Engineer: The target is flavodoxin from uncultured Mailhella sp.: MLIAYFSLSGNTRLIARDIQRMTGGELFEIRPVRRYGPDFDTAVEQARQELREHARPKLKETISDMSRYDVVFVGFPNWVGTMPMPVFSFLEQHDFRGKTIVPFCTHGTSGPANTINDLKALPLHATVRDALSVYRNDVRDAEGRVRAWLKDLGYLKED

The starting nanobody, numbered sequentially, is: QVQLVESGGGPVEAGGSLRLSCAASGRTSSIYSMAWFRQAPGKEREFLSVLNLKYDITSIADSVKGRFTMSRDPAKITVYLQMNGLKPEDTAVYYCAAIPNAAVHEALVRKYISDWGQGTQVTVSS

Modelled complex:
């Protein structure tokens, strides 16, 4: 299993680490070459600009052999109502045909918005499973929700 | 099944310009991206450009960057290749292709091509 995620503030990274502990999957951080921030308002404006332009930021690293993975977790925060553009870059640069994608989203009061729907709208020729969404203030206490979600999907190691 | 018909090819003098068109028909709802390739005599098909129909995002090969531009008709499933500063080395058959997948890297684009056009000849005289 691959656990691919993008995280700026660390919230999505915390959930990815919970998944890794419970599944034994391999962590992969989606890292754009560009930098966001250093402050919140600057990062938000950068994200808005990227969305307006439908930008595809260049990634520092990609997966060299996607054939190693049948199940790919894809984790992201809600940025301006959708997935961060680096996550679109990751999804469009790798071959997902015949794979299973398991989304997870961290978010503020606006919830997951169109993040998961926009992922599903990409013709990746993959099976997309039920996503987990976690409010950012709950991420440190989300272990029970992550465990239940993974159990329902059949990915929990003890199963 | 998608049918792709290229047009706009022909003879042109070096330094000149041409605009190629590719009109798609049939099951066009399956098309996510469209691409341009070319094939010079005795060579393999060369990737030139891909355009994502949903977001109008283009990617263009370094070999033609600055000279060739890909675009689309917003009202139809029709894409264009504007070719400027043409050189004798640009002499080739130019092909349109349909891609039903989100992939954008050239190697993945090649894997996912579902349909090719018939090609249109471009001949650049010195």
């Amino acid at each position: 299993m691959l656990i691919a995620y993008f995280s700026l503030s660390g919230n999505t990274r915390l959930i990815a680490r919970d998944i890794q502990r419970m599944t034994g999957g391999e962590l992969f951080e989606i890292r754009p070459v560009r930098r966001y921030g250093p402050d919140f308002d600057t990062a938000v404006e950068q994200a808005r600009q990227e969305l307006r332009e439908h930008a595809r930021p260049k990634l520092k690293e990609t997966i060299s052999d996607m054939s190693r993975y049948d199940v790919v977790f894809v984790g992201f925060p809600n940025w301006v109502g959708t997935m961060p553009m680096p996550v679109f870059s990751f999804l469009e640069q790798h071959d997902f045909r015949g794979k299973t994608i398991v989304p997870f989203c961290t978010h503020g009061t606006s919830g997951p918005a169109n993040t998961i729907n926009d992922l599903k709208a990409l013709p990746l020729h993959a099976t997309v499973r039920d996503a987990l969404s976690v409010y950012r203030n709950d991420v440190r206490d989300a272990e029970g929700r992550v465990r239940a979600w993974l159990k329902d999907l059949g990915y929990l190691k003890e199963d | 099944q998608v049918q792709l018909v290229e047009s706009g090819g022909g003879p042109v003098e070096a330094g000149g310009s041409l605009r190629l068109s590719c009109a798609a028909s049939g099951r066009t709802s399956s098309i996510y991206s469209m691409a341009w390739f070319r094939q010079a005599p005795g060579k393999e098909r060369e990737f030139l450009s891909v355009l994502n129909l949903k977001y109008d995002i283009t990617s263009i090969a370094d070999s033609v960057k600055g000279r060739f531009t890909m675009s689309r008709d917003p009202a139809k499933i029709t894409v264009y290749l504007q070719m400027n500063g043409l050189k004798p080395e640009d002499t080739a058959v130019y092909y349109c292709a349909a891609i039903p997948n989100a992939a954008v890297h050239e190697a993945l684009v090649r894997k996912y091509i579902s349909d090719w056009g018939q090609g249109t000849q471009v001949t650049v005289s010195s």

Analyst: All structures and binding outcomes here are computed predictions, not assay results.

Engineer: The first mutant changes the binder's tyrosine 32 to histidine, isoleucine 57 to valine and tyrosine 112 to tryptophan. On the target, Tyr32 touches Pro123, Ile57 touches His54, and Tyr112 lies against Asp95 and Arg97, hydrogen-bonding to Asp95. How does it rank against the parent sequence?

Analyst: The parent sequence is predicted to bind far more strongly. The mutant has no reliable pose, and no single mutation can be blamed.

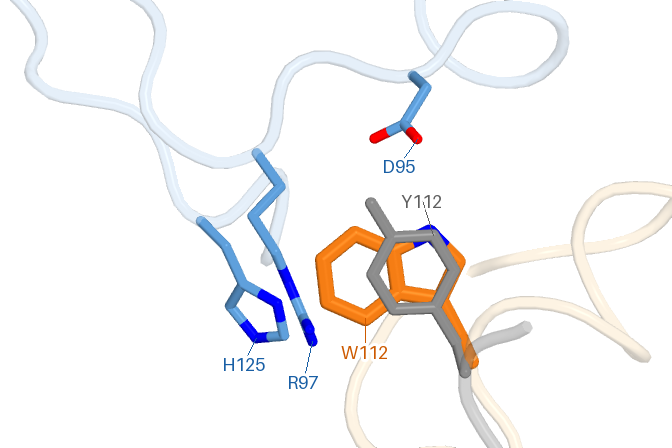
Tyrosine 112 to tryptophan, overlaid on the parent pose, with the old side chain gray, the new orange, and target Asp95, Arg97 and His125 blue. Only one of the repeated predictions is pictured each time, with dashes for its possible hydrogen bonds; the text counts only contacts that most of the models share.

Engineer: Next come valine 104 to lysine, histidine 105 to glycine and tyrosine 112 to phenylalanine, all in CDR3. Val104 touches target Glu92, their backbones hydrogen-bonded, while His105 grazes Glu92 and Gln93. How does this stack up?

Analyst: Ahead in predicted binding, so it becomes the parent sequence. Lys104 keeps the Glu92 contacts and reaches target Arg56, Gly105 makes no lasting contact, and Phe112 retains the packing without the hydrogen bond. Elsewhere, binder Asn101 loses hydrogen bonds to target Pro123 and His125, binder Ala102 leaves target Leu122, and binder Lys111 nears the target's like-charged Arg97. These mixed changes don't explain the gain.

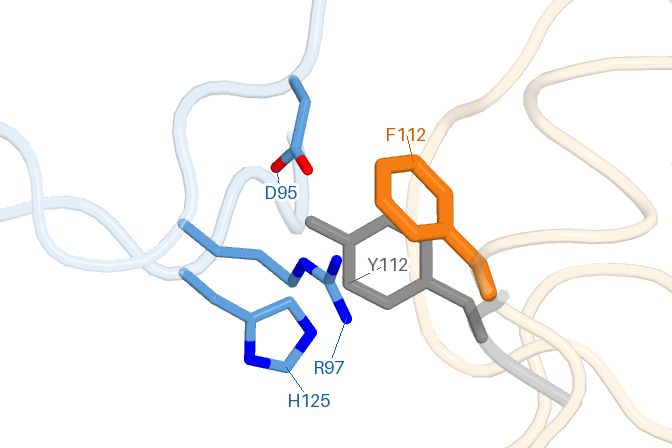
Tyrosine 112 to phenylalanine, beside target Asp95, Arg97 and His125.

Engineer: Now alanine 102 to glycine, leucine 108 to lysine and phenylalanine 112 to tryptophan. Ala102 shares a backbone hydrogen bond with target Pro123, Leu108 rests on Gln93 and His94, and Phe112 on Asp95 and Arg97. Is this worse?

Analyst: Yes, it is predicted to be far worse, with no dependable pose. Both tryptophan 112 mutants fare badly, possibly from crowding, but neither isolates that mutation.

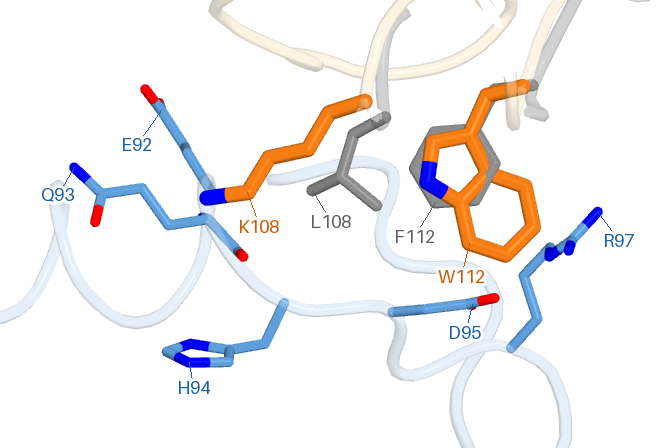
Leucine 108 to lysine and phenylalanine 112 to tryptophan, overlaid on the parent pose near target Gln93, His94, Asp95 and Arg97.

Engineer: Take tyrosine 55 to alanine, asparagine 101 to leucine and lysine 104 to threonine. Tyr55 touches target His54, Asn101 touches His125, and Lys104 meets Arg56 and Glu92. Is this predicted to be the better binder?

Analyst: No, it is predicted to be much worse, and its placement is uncertain. Shortening residues 55 and 104 may remove useful packing, though the three effects can't be separated.

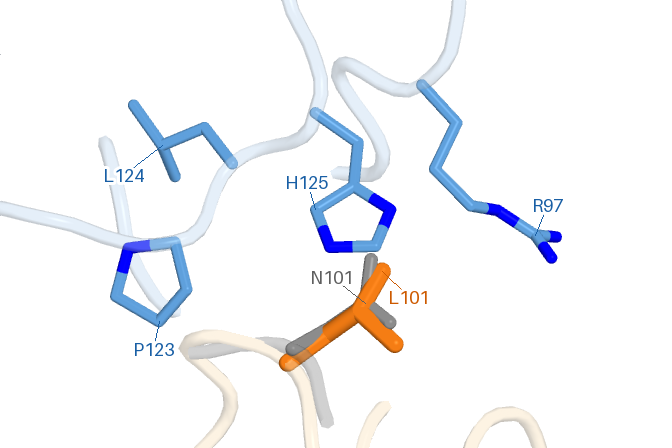
Asparagine 101 to leucine, near target Pro123, Leu124 and His125.

Engineer: What about asparagine 101 to tyrosine alone, at that contact with target His125? Is binding tighter or looser?

Analyst: Tighter, as modelled, and the mutation joins the parent sequence. Tyr101 lies against target Leu124 and His125 and hydrogen-bonds to the backbone of His94 and Phe96. Binder Ala102 regains target Leu122, and binder Leu108 adds target Asp95. The long ring probably fills space while carrying its hydroxyl to backbone groups that asparagine cannot reach.

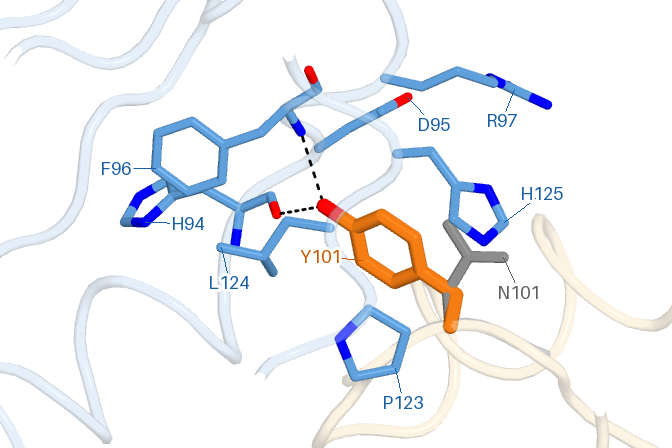
Asparagine 101 to tyrosine, among target His94, Phe96, Leu124 and His125.

Engineer: Tyrosine 55 to threonine changes a CDR2 residue resting on target His54. Which binds more strongly, mutant or parent sequence?

Analyst: The parent sequence, by a wide predicted margin. The mutant can't be placed reliably. A short, branched side chain probably cannot replace an aromatic ring against histidine.

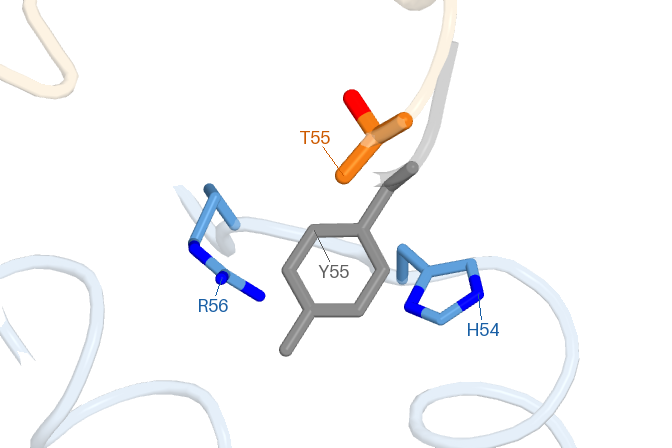
Tyrosine 55 to threonine, near target His54 and Arg56.

Engineer: How do tyrosine 32 to aspartate, tyrosine 55 to isoleucine and leucine 108 to phenylalanine stack up together? The tyrosines touch target Pro123 and His54 respectively, and Leu108 spans Gln93, His94 and Asp95.

Analyst: Far behind in the predictions, without a trustworthy pose. Losing two aromatic contacts is a plausible cause, which leaves the effect of Phe108 unknown.

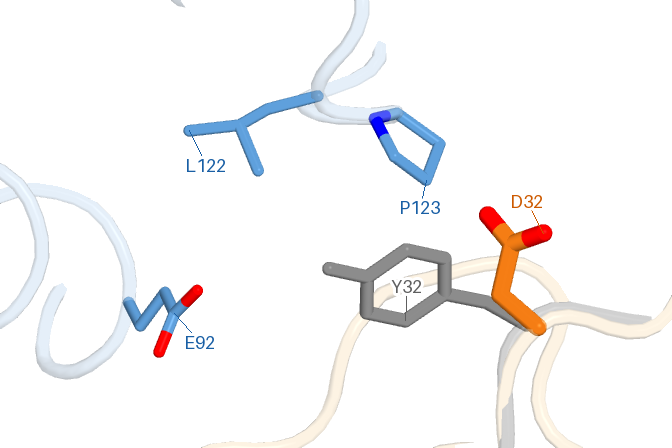
Tyrosine 32 to aspartate, overlaid on the parent pose near target Glu92, Leu122 and Pro123.

Engineer: Consider tyrosine 32 to phenylalanine, lysine 104 to isoleucine and phenylalanine 112 to tyrosine. Their target partners are Pro123 for Tyr32, Arg56 and Glu92 for Lys104, and Asp95 and Arg97 for Phe112. Is this mutant worse?

Analyst: Yes, computed binding is far worse. Yet those contacts persist, Ile104 adds packing against target Glu92 and Gln93, and Tyr112 hydrogen-bonds to Asp95. The contacts don't account for the loss.

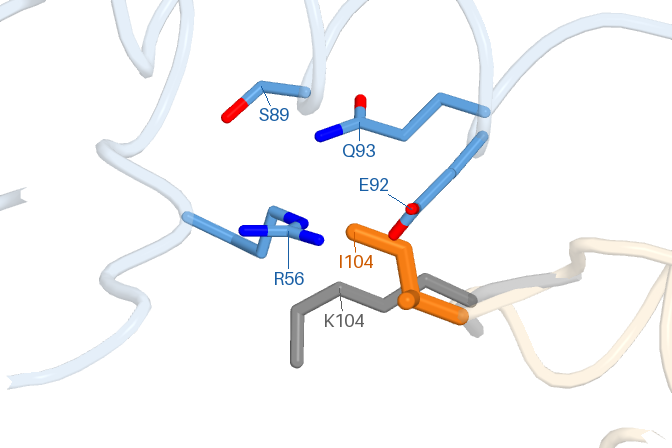
Lysine 104 to isoleucine, near target Arg56, Glu92 and Gln93.

Engineer: Binder Ala102 sits against target Leu122 and Pro123, bonded to the latter's backbone. Does alanine 102 to serine make a better binder?

Analyst: No, it is predicted to be worse. Ser102 keeps those contacts and adds a hydrogen bond to target Glu92. That bond may not repay the cost of stripping water from a hydroxyl beside nonpolar residues.

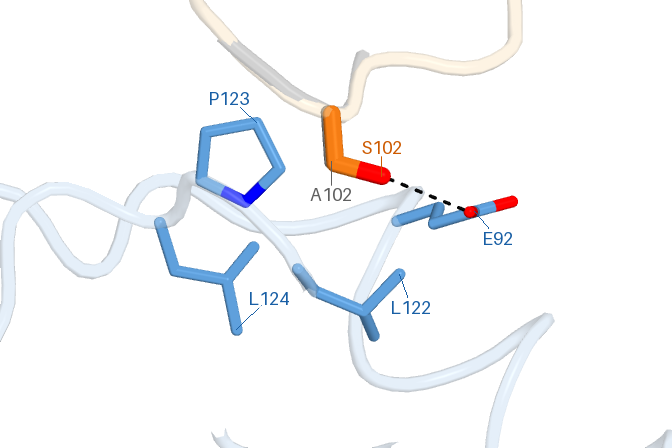
Alanine 102 to serine, beside target Glu92, Leu122 and Pro123.

Engineer: Binder Tyr101 bridges from target Leu124 and His125 to the backbone of His94 and Phe96. Does tyrosine 101 to threonine tighten or loosen binding?

Analyst: It loosens predicted binding greatly. Thr101 touches and hydrogen-bonds to His125 but loses the other partners, and binder Ala102 slips off target Leu122. A hydroxyl apparently isn't enough without the ring's reach and bulk.

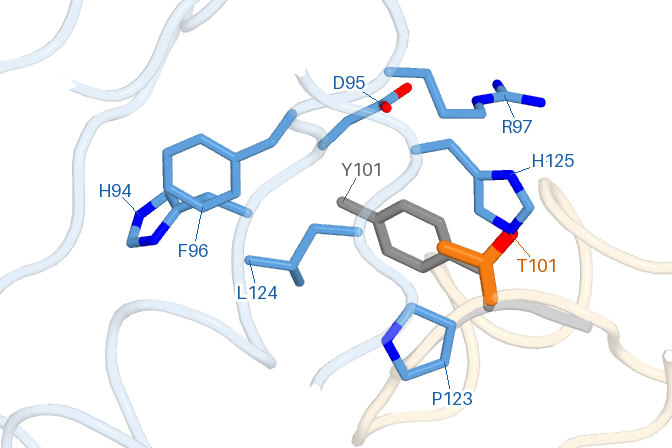
Tyrosine 101 to threonine, among target His94, Phe96, Leu124 and His125.

Engineer: Rank tyrosine 32 to leucine, tyrosine 55 to leucine and proline 100 to serine, together, against the parent sequence. The tyrosines meet target Pro123 and His54, and Pro100's backbone hydrogen-bonds to target His125.

Analyst: The parent sequence is modelled as far stronger, and the mutant finds no convincing pose. Leucines may substitute poorly for flat rings, and serine may slacken CDR3, but the causes are entangled.

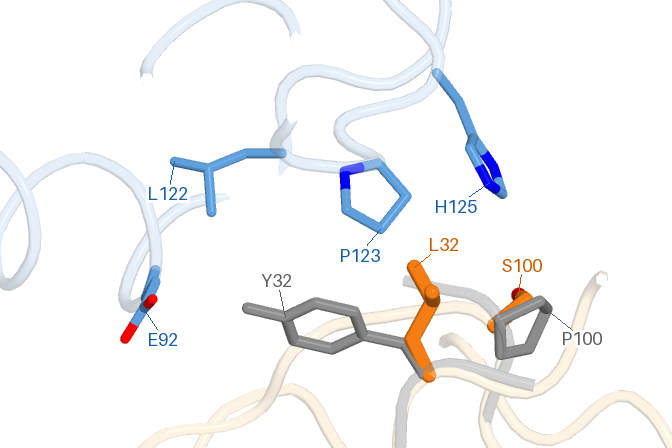
Tyrosine 32 to leucine and proline 100 to serine, overlaid on the parent pose near target Pro123 and His125.

Engineer: Binder Ala103 only brushes target Glu92. How does alanine 103 to proline compare?

Analyst: It falls far behind in predicted binding, with no reliable placement. Proline restricts the backbone, so it may distort the stretch where binder residues 102 and 104 make their backbone hydrogen bonds.

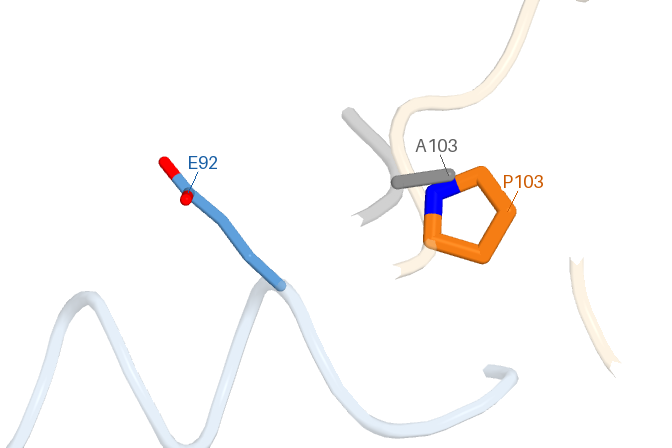
Alanine 103 to proline, beside target Glu92.

Engineer: Now isoleucine 57 to proline, proline 100 to isoleucine and tyrosine 101 to valine. Ile57 meets target His54, Pro100 meets His125, and Tyr101 contacts His94, Phe96, Leu124 and His125. Is this worse?

Analyst: Yes, far worse by prediction, and the pose is unresolved. Valine lacks tyrosine's reach, which could suffice, though adding one proline and removing another may also reshape the loops.

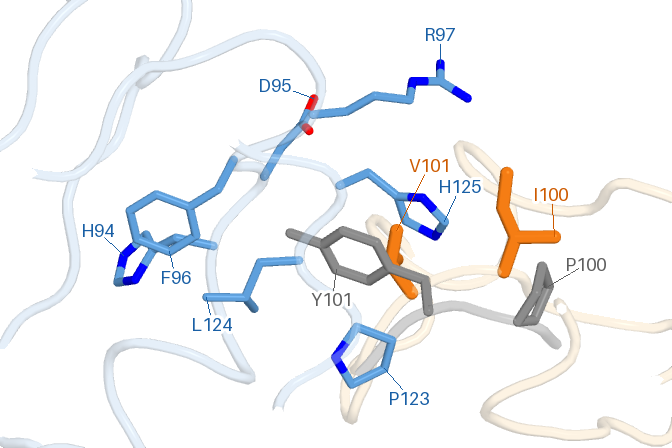
Tyrosine 101 to valine and proline 100 to isoleucine, near target His94, Phe96 and His125.

Engineer: Binder Phe112 lies against target Asp95 and Arg97. Is phenylalanine 112 to lysine predicted to bind better?

Analyst: No, it is predicted to be much worse, with no credible pose. Lysine could in principle pair with Asp95, but it gives up the ring and may be repelled by Arg97.

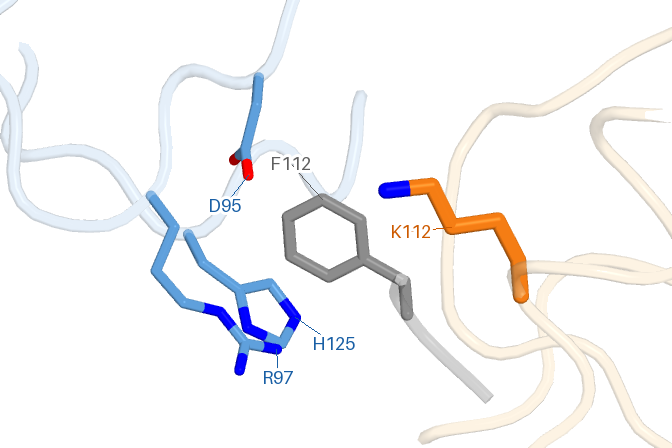
Phenylalanine 112 to lysine, near target Asp95, Arg97 and His125.

Engineer: At that same contact with target Asp95 and Arg97, does phenylalanine 112 to tyrosine alone bind more tightly or more loosely?

Analyst: More loosely, as computed. Tyr112 keeps the packing and hydrogen-bonds to Asp95, while binder Lys111 is no longer close to Arg97. Both changes look favorable, so the contacts leave this unexplained.

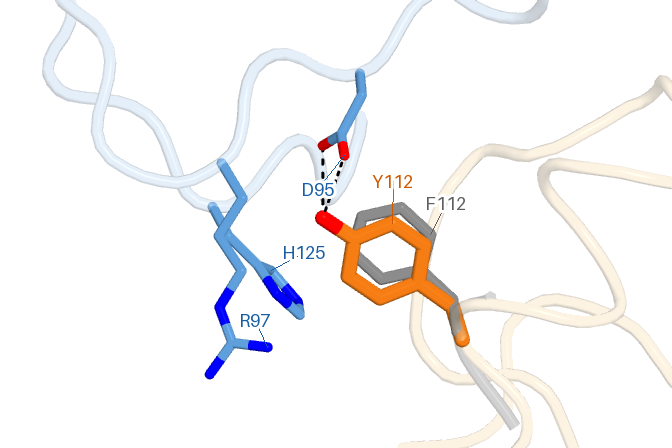
Phenylalanine 112 to tyrosine, beside target Asp95, Arg97 and His125.

Engineer: Tyrosine 32 to isoleucine replaces the CDR1 ring on target Pro123. Which is stronger, mutant or parent sequence?

Analyst: The parent sequence is predicted to be far stronger, and the mutant's pose is uncertain. Aromatic faces pack well against proline, and branched isoleucine probably can't reproduce that fit.

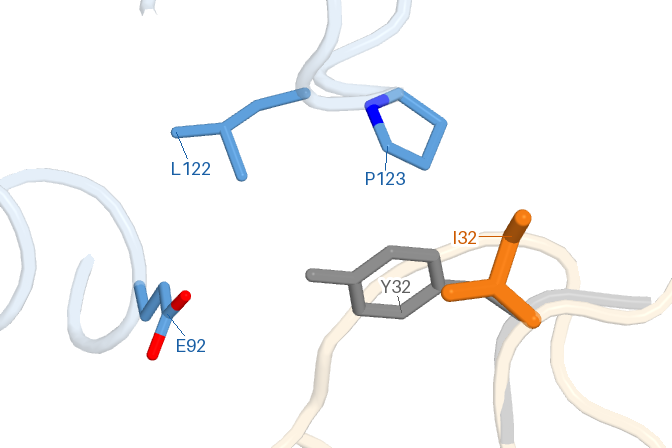
Tyrosine 32 to isoleucine, overlaid on the parent pose near target Glu92, Leu122 and Pro123.

Engineer: How does phenylalanine 112 to aspartate stack up, replacing the ring against target Asp95 and Arg97?

Analyst: Far behind in predicted binding. The nanobody adopts a different pose, where Asp112 has no stable target contact. Since both charges fare badly, this site probably favors ring packing over charge pairing.

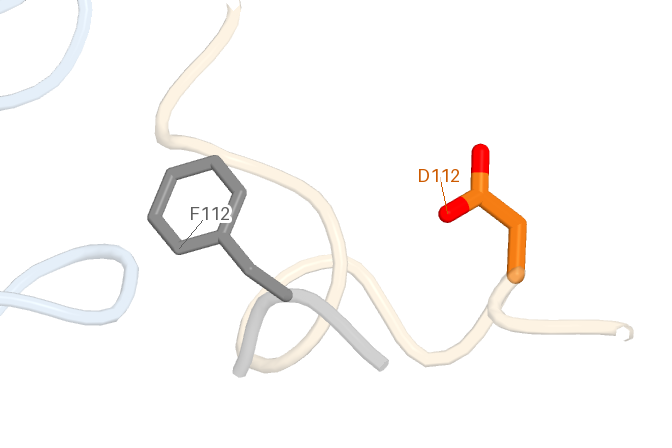
Phenylalanine 112 to aspartate, with the old binder overlaid on the new pose and no target residue close enough to draw.

Engineer: Which design is best overall?

Analyst: The one carrying asparagine 101 to tyrosine, valine 104 to lysine, histidine 105 to glycine and tyrosine 112 to phenylalanine. It has a confidently modelled interface and is predicted to bind far better than the start: QVQLVESGGGPVEAGGSLRLSCAASGRTSSIYSMAWFRQAPGKEREFLSVLNLKYDITSIADSVKGRFTMSRDPAKITVYLQMNGLKPEDTAVYYCAAIPYAAKGEALVRKFISDWGQGTQVTVSS

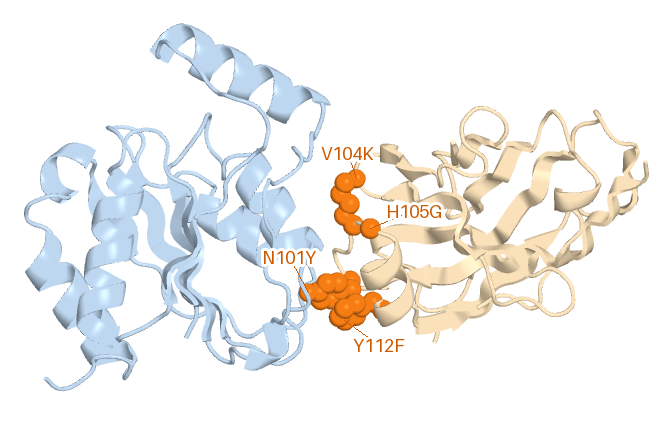
The final complex, with the target pale blue, the binder pale orange, and side chains that differ from the start as orange spheres.

Engineer: What does this target want from a binder?

Analyst: The predictions favor an interface led by CDR3. Tyrosine at 101 reaches the target backbone at His94 and Phe96, small nonpolar alanine at 102 fits Leu122 and Pro123, and phenylalanine at 112 covers Asp95 and Arg97. The backbones of binder residues 100, 102 and 104 hydrogen-bond to target His125, Pro123 and Glu92 respectively. Outside CDR3, tyrosines at 32 and 55 are favored against target Pro123 and His54.

Binder Ile57, Lys104 and Leu108 add packing, and Lys111 forms a salt bridge with target Asp95, but no mutant isolates their value or that of Gly105. The predictions disfavor shortening residue 101, removing the rings at 32 or 55, proline at 103, and either charge at 112. They also disfavor an added hydroxyl at 102 or 112, even though each makes a new hydrogen bond.